Redesigning a minibinder against ferrous iron transport protein A

Our starting design is a 93-residue minibinder with four helices and one short strand, which lies alongside a strand of the target, ferrous iron transport protein A from Verrucomicrobiota. All the structures and binding effects we will discuss are computed, and none has been measured.

The target sequence is: MNKTKLVHHRLNELPSGSLGIVRQLDNTDAALHRLMAMGMCVGREVKVVRQGNPLIIQLLSARIGVSARLARQVMLELCPAAKQKSQHHAD

The starting binder is: SEVEEVLASFPDPLEREGYLLGRRHHEALVARGVVDGPDLVFQFPPADSREALKEAFERDLRNNLAQVRERLADRPEVIARAERELEIWLEMQ

In silico complex, binder last:
Amino acid sequence: MNKTKLVHHRLNELPSGSLGIVRQLDNTDAALHRLMAMGMCVGREVKVVRQGNPLIIQLLSARIGVSARLARQVMLELCPAAKQKSQHHAD
Amino acid sequence: SEVEEVLASFPDPLEREGYLLGRRHHEALVARGVVDGPDLVFQFPPADSREALKEAFERDLRNNLAQVRERLADRPEVIARAERELEIWLEMQ
């Protein structure tokens, strides 16, 4: 049995509607710096609004379009299903 | 097409406008050799008008440039890219 192995998912591979916590970013990629400036960081909660290329995510109060190439460099831990019912859908 | 499918999935017309503005800006950056095609990153902040949406895009680009100049002063290629992103957006207006 695998002991204490965290299962990470690539941001571009989670289904639409998924809610996850950022666990790893490849900070050597210059294009990721813009995403990080928008608030993408380890520990941040991210919702996948819609998968695709680009995919649309919810981060803090903003929606962000991210290419699949960049999204695959963001690793998430999936939130439990109970938490995924708590959407911040504007009014 | 892929673009049409993405647009059809937005319930809010202003979200569709934000998506199209972001894609148009990105396409201009690619055409000018500023970024690769797969490096699409853009933000559609909350907005209740077309004017507010364009103002938010410009503000995002200016804020990114300011942050890069402040935090990444030793990375001139990143600064130059942020400068070009803003410059090309302004030319498009």

In the middle of the interface, binder Leu40, Phe42 and Phe44 form backbone hydrogen bonds with target Ser67, Gly65 and Arg63. On one flank, the binder covers the target's nonpolar Pro54 and Ile56. On the other, it meets a target helix carrying His33, Arg34, Leu35, Met36, Ala37 and Met38. Salt bridges join acidic binder residues to target Arg34, Arg63 and Arg69.

Every edit is to the binder. Each variant is made from, and compared with, the parent sequence, meaning the best design so far.

1. We begin with Gln43Val/Phe44Leu, in the strand. Gln43 touches target Met38, Ala62 and Ile64, while Phe44 rests against target Ile56 and Arg63. Predicted binding after these edits is on par with that of the parent sequence, which we keep. Val43 retains only the contact with target Met38, and Leu44 keeps both partners and the backbone bond. Smaller side chains may suffice as long as the strands stay paired.

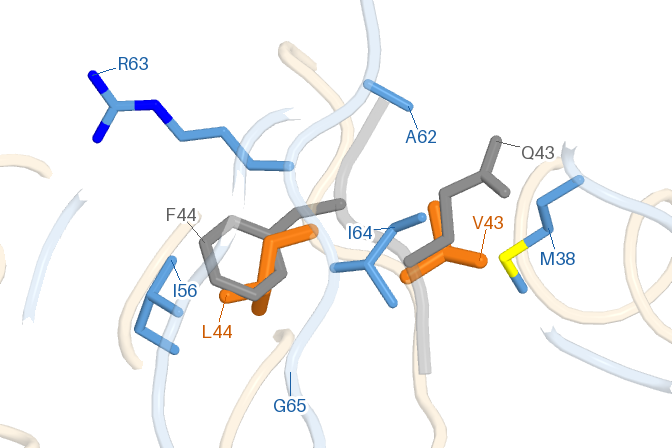
Gln43Val/Phe44Leu, with old side chains in gray, new ones in orange, and target residues including Met38, Ile56 and Arg63 in blue. These views use one predicted model apiece and draw its polar contacts as dashes; the description keeps to bonds found in a majority of the models.

2. Glu15Asp/Arg23His alters the second helix, where Glu15 forms a salt bridge with target Arg63 and Arg23 grazes target Pro54. The variant's computed affinity roughly matches that of the parent sequence, which stays. Asp15 preserves the bridge, and His23 has no lasting contact. The shorter acid apparently still reaches far enough.

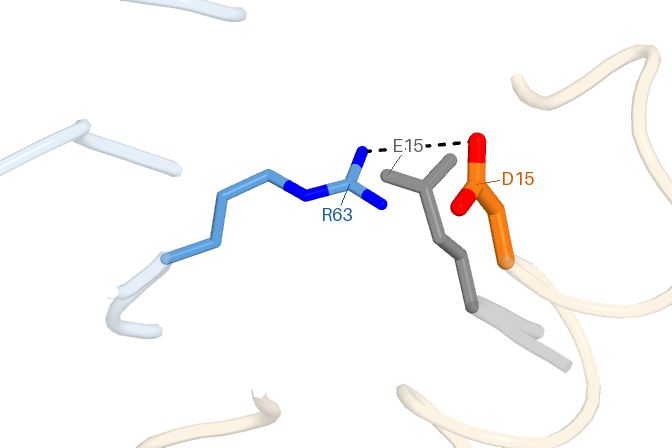
Glu15Asp beside target Arg63.

3. In Gln43Val/Leu72Ser, we replace the glutamine next to target Met38, Ala62 and Ile64, and a loop leucine that leans on target His33. Predicted affinity worsens, so neither edit is kept. Val43 again touches only target Met38, and Ser72 finds no partner. Among other shifts, binder Glu85 loses its bridge to target Arg34. Since Val43 is tolerated in variant 1, suspicion falls on the small, polar serine, which may loosen the packing around its loop.

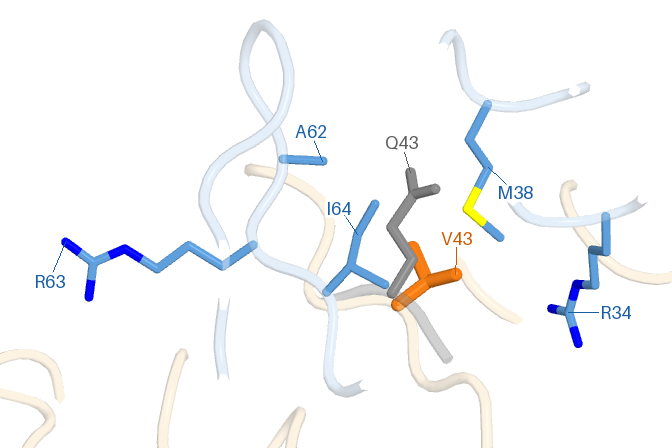
Gln43Val with target Met38, Ala62 and Ile64.

4. Next is Glu2Lys/Asp60Pro. Glu2 only brushes target Asn53, while Asp60, in the third helix, pairs with target Arg34. The prediction would seem to leave affinity where it was, and the parent sequence stands. Neither new residue holds on to the target, and binder Leu72 parts from target His33. That contact and the Asp60 bridge thus look dispensable.

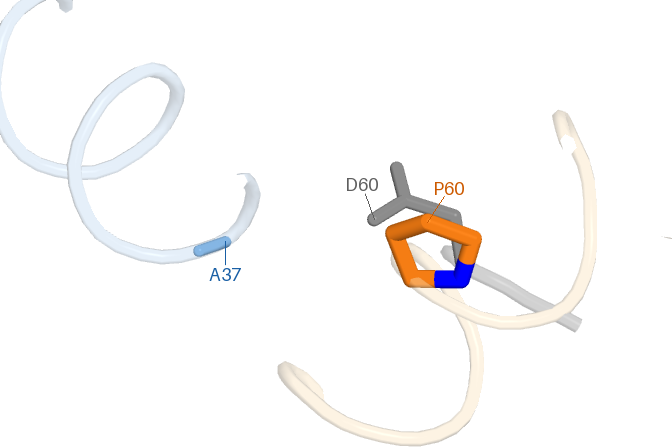
Asp60Pro near target Ala37, with the old binder superimposed on the new pose.

5. Consider Leu40Trp/Gln43Pro. Leu40 sits against target Pro54 and bonds to the backbone of target Ser67, and Gln43 meets target Met38, Ala62 and Ile64. If these edits are made, binding is expected to be poorer, so we pass them over. Trp40 keeps the leucine's contacts, but Pro43 merely skims target Arg34 and Arg63. Proline restricts the backbone and lacks an amide hydrogen, so it may suit this strand badly, though the tryptophan could also contribute.

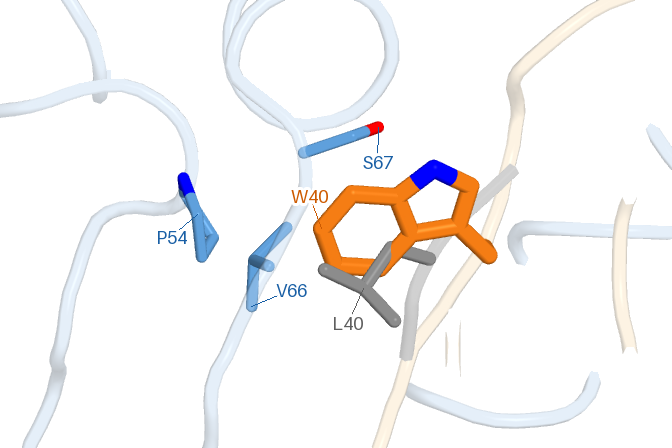
Leu40Trp with target Pro54, Val66 and Ser67.

6. Val41Ile/Gln43Ala changes two strand residues that share target Met38. Val41 also touches target Leu35 and makes a backbone hydrogen bond to target Arg34. Modelled binding afterwards is level with that of the parent sequence, which remains in place. Ile41 lies against all three residues without that bond, while Ala43 hardly reaches the target. Position 41 seems to accept a slightly larger aliphatic group, and position 43 seems not to need a long side chain.

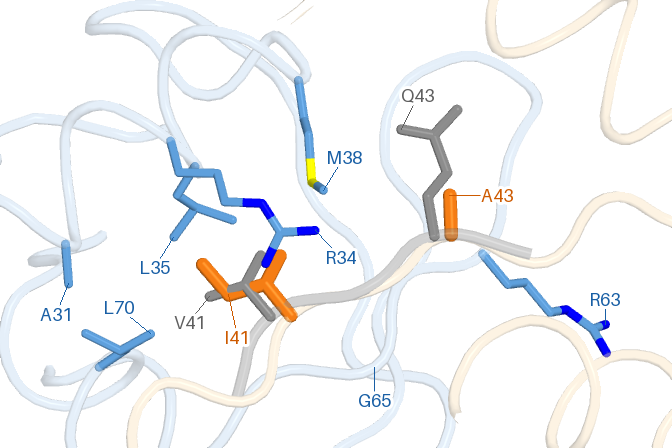
Val41Ile/Gln43Ala with target Arg34, Leu35, Met38 and Arg63.

7. Phe44Arg/Asn64Phe replaces the ring beside target Ile56 and Arg63, and a third-helix asparagine touching target Arg34. This variant's predicted affinity decreases, and it is dropped. The binder cannot be placed reliably, so we have no new contacts to read. An arginine at 44 might repel target Arg63 and cover target Ile56 poorly, but we cannot separate the two edits.

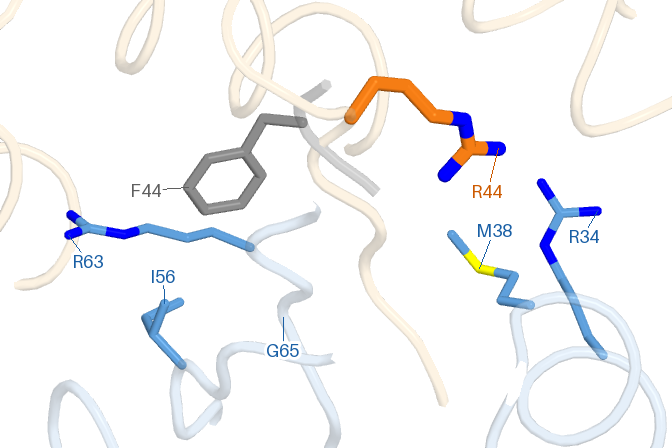
Phe44Arg with target Ile56, Arg63 and Gly65.

8. Now take Val6Leu/Phe10Tyr. Val6, in the first helix, lightly touches target Arg50, and Phe10, in the following loop, covers target Arg50 and Ile56. Computed affinity for the target worsens, and we keep the parent sequence. Leu6 makes no stable contact, and Tyr10 retains only target Ile56. Both edits add bulk, which this flank may not easily accommodate.

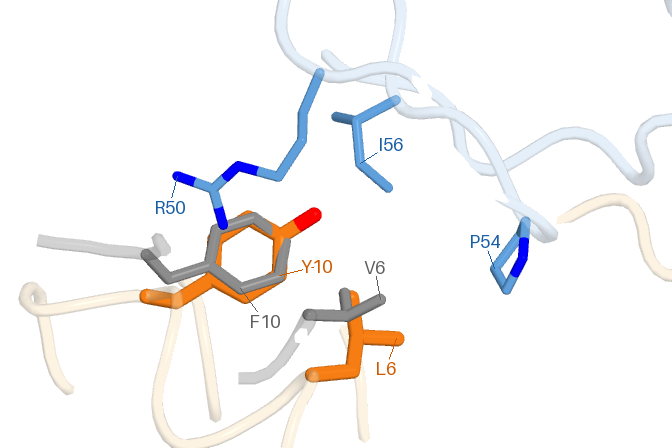
Val6Leu/Phe10Tyr with target Arg50, Pro54 and Ile56.

9. Asp39Ser/Val41His sits at the entrance to the strand. Asp39 touches target Ala31 and pairs with target Arg69, while Val41 nestles against target Leu35 and Met38. These edits appear to leave predicted affinity far lower, and they are discarded. No dependable binding arrangement emerges. Plausibly, the pair removes a salt bridge while pushing a polar ring into a site suited to aliphatic side chains.

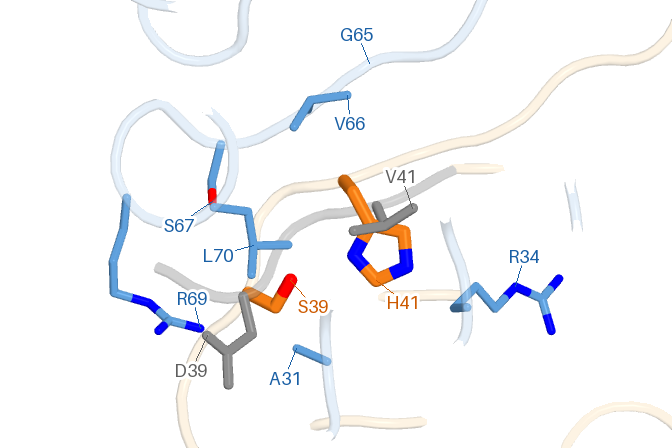
Asp39Ser/Val41His with target Ala31, Arg34, Arg69 and Leu70.

10. Gln43Tyr/Asn64Tyr places rings where the glutamine meets target Met38, Ala62 and Ile64 and the asparagine meets target Arg34. With these edits, binding is expected to be comparable, so the parent sequence holds. Both tyrosines keep the old partners, and Tyr64 adds target Ala37, while binder Leu72 leaves target His33. There seems to be room for the rings, but no net reward.

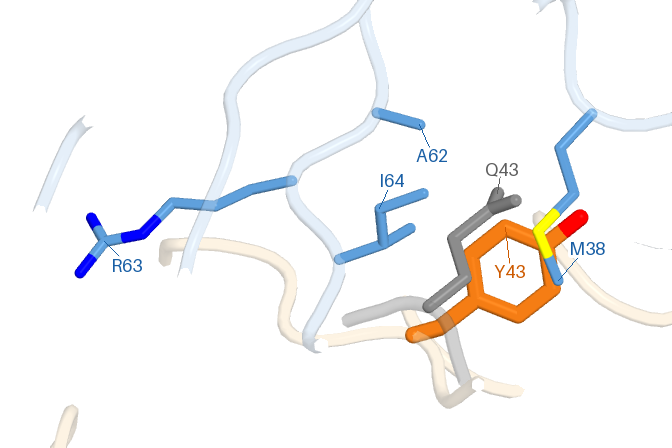
Gln43Tyr with target Met38, Ala62, Arg63 and Ile64.

11. His26Phe/Gln67Tyr edits the second and third helices. His26 has no regular partner on the target, and Gln67 just grazes target Ala37. Predicted binding after these edits is far better than that of the parent sequence, and this variant takes its place. Tyr67 settles against target Ala37, and Phe26 brushes target Arg34. Binder Val35 and Asp39 gain contacts with target Arg34 and Leu70, respectively, although binder Pro38 loses its hydrogen bond to target Ser67 and binder Leu72 leaves target His33. Alanine's small side chain may let a ring lie close to the target helix, but Phe26 could also help by firming up the binder, so the credit belongs to the pair.

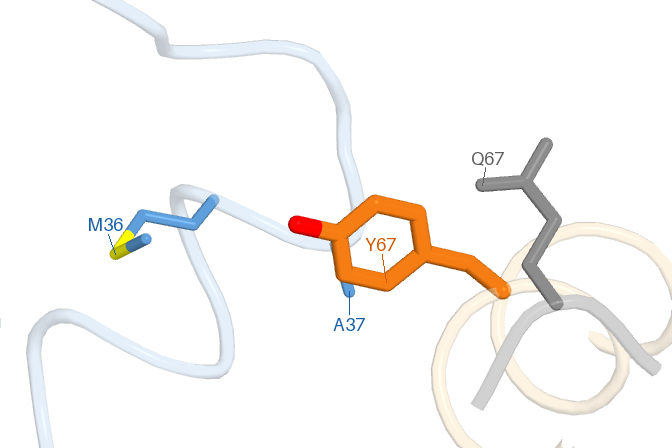
Gln67Tyr with target Met36 and Ala37, the old binder overlaid on the new pose.

12. From this new parent sequence we make Tyr19Phe/Arg75Thr. Tyr19, in the second helix, rests on target Ile56, and the loop residue Arg75 skims target His33. The variant's modelled affinity decreases, so it is set aside. Phe19 touches both target Pro54 and Ile56, while Thr75 has no steady partner. The contacts do not readily explain the decline.

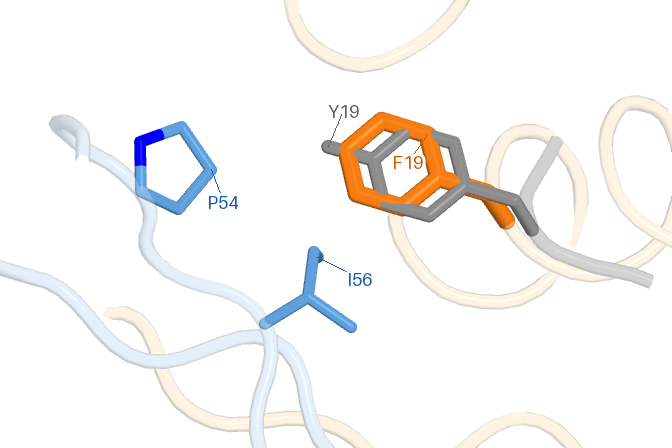
Tyr19Phe with target Pro54 and Ile56.

13. Asp60Gln/Leu72Met changes two residues that now have no persistent contact with the target. Predicted affinity is maintained, and the parent sequence is unchanged. Gln60 grazes target Ala62, and Met72 reaches target Met36. That new nonpolar contact may be worth little, or the glutamine may offset it.

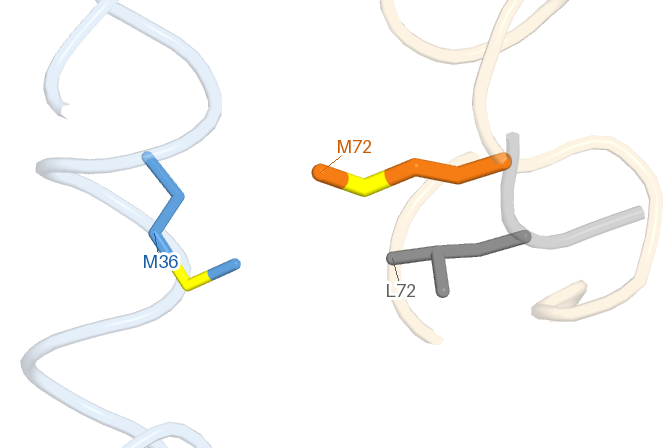
Leu72Met beside target Met36.

14. Asp36Asn/Leu72Met combines the same methionine with an edit in the loop before the strand. Neither old residue engages the target consistently. It would seem that this pair leaves computed affinity higher, and the variant becomes the parent sequence. Met72 again meets target Met36, binder Val78 gains target His33, and Asn36 remains without a partner. A flexible nonpolar chain plausibly suits the target's methionine, but Asn36 may act indirectly, and neither edit is tested alone.

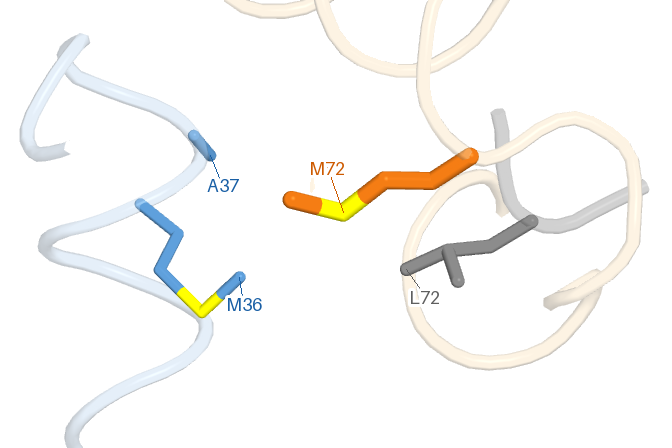
Leu72Met with target Met36 and Ala37.

15. Arg50Leu/Asp60Gln lies in the third helix. The binder's Arg50 makes no sustained target contact, and Asp60 lightly touches target Ser61 and Ala62. If we make these edits, predicted binding is poorer, so they go no further. Leu50 gains no partner, and Gln60 brushes only target Ala62. These small changes explain little, although a cost from Gln60 would also fit variant 13.

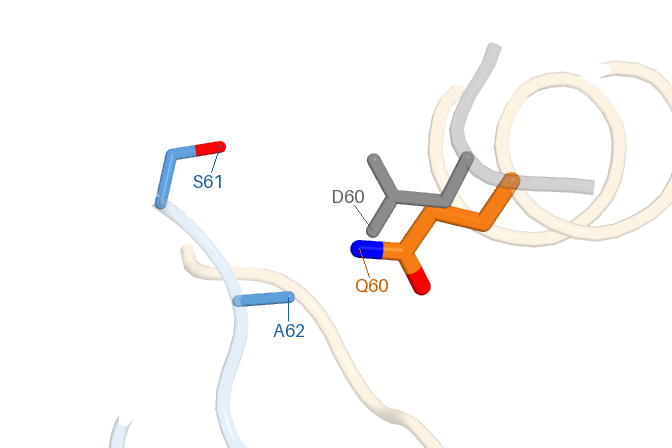
Asp60Gln with target Ser61 and Ala62.

16. In Phe42Leu/Arg75Met, the phenylalanine lies against target Gly65 and bonds to its backbone, while the arginine skirts target Asn27 and His33. Computed binding after the edits is on par with that of the parent sequence, which we retain. Leu42 keeps both interactions, and Met75 rests on target His33. At position 42, the backbone probably matters more than the ring.

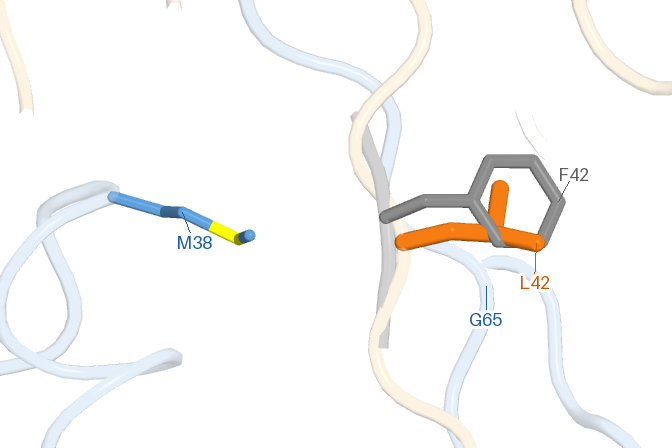
Phe42Leu with target Met38 and Gly65.

17. Leu29Thr/Met72Phe replaces a second-helix leucine that grazes target Arg34 and the methionine against target Met36. The variant's predicted affinity falls relative to the parent sequence, and it is not adopted. Thr29 has no stable contact, and Phe72 trades target Met36 for His33. Binder Arg81 loses target Arg34, despite some added contacts around the strand. A rigid ring may fit position 72 less well than a flexible chain, though Thr29 could share the blame.

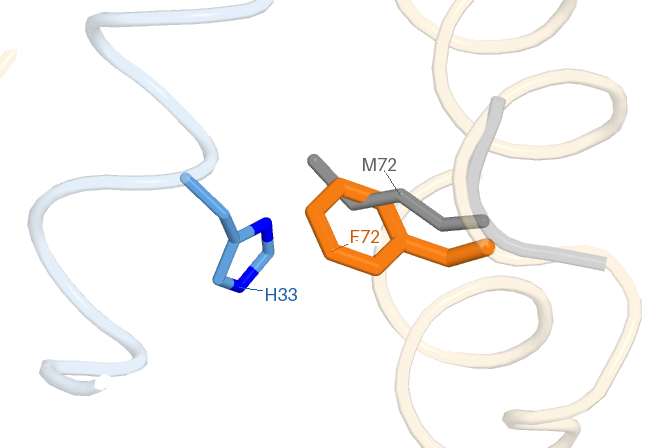
Met72Phe near target His33, with the old binder superimposed on the new pose.

The best design overall is therefore variant 14, carrying His26Phe/Asp36Asn/Gln67Tyr/Leu72Met. It is predicted to bind far better than the starting design, and its interface is modelled with confidence.

Its sequence is: SEVEEVLASFPDPLEREGYLLGRRHFEALVARGVVNGPDLVFQFPPADSREALKEAFERDLRNNLAYVRERMADRPEVIARAERELEIWLEMQ

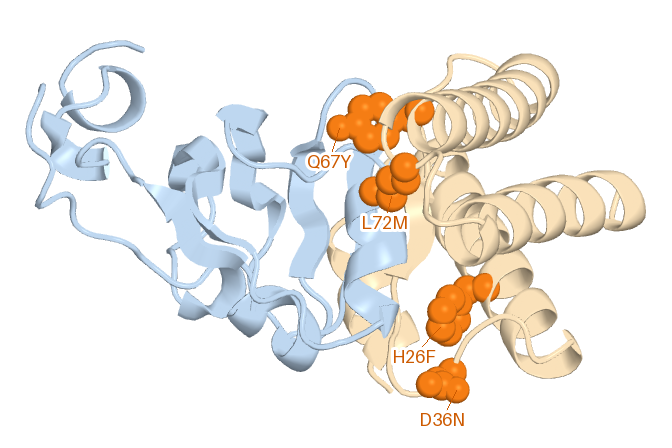
The whole final complex, with the target in pale blue, the binder in pale orange, and side chains that differ from the start as orange spheres.

So what does this target want from a binder? The predictions favor a backbone that pairs, at binder positions 40, 42 and 44, with target Ser67, Gly65 and Arg63. Phenylalanine or leucine serves at 42 and 44, and valine or isoleucine at 41 covers target Leu35 and Met38. Position 43 accepts side chains from alanine to tyrosine. Around this core, the favored design keeps acids at 15, 39 and 85 opposite target Arg63, Arg69 and Arg34, and binder Val6, Phe10 and Tyr19 over target Ile56.

The predicted gains come with wider nonpolar coverage of the target helix: binder Tyr67 on target Ala37, introduced together with Phe26, and binder Met72 on target Met36, introduced together with Asn36. The cautions also come from paired edits, so each is tentative. The predictions disfavor proline in the strand, a positive charge at 44, histidine at 41 combined with loss of the acid at 39, extra bulk at 6 and 10, and either serine or phenylalanine at 72.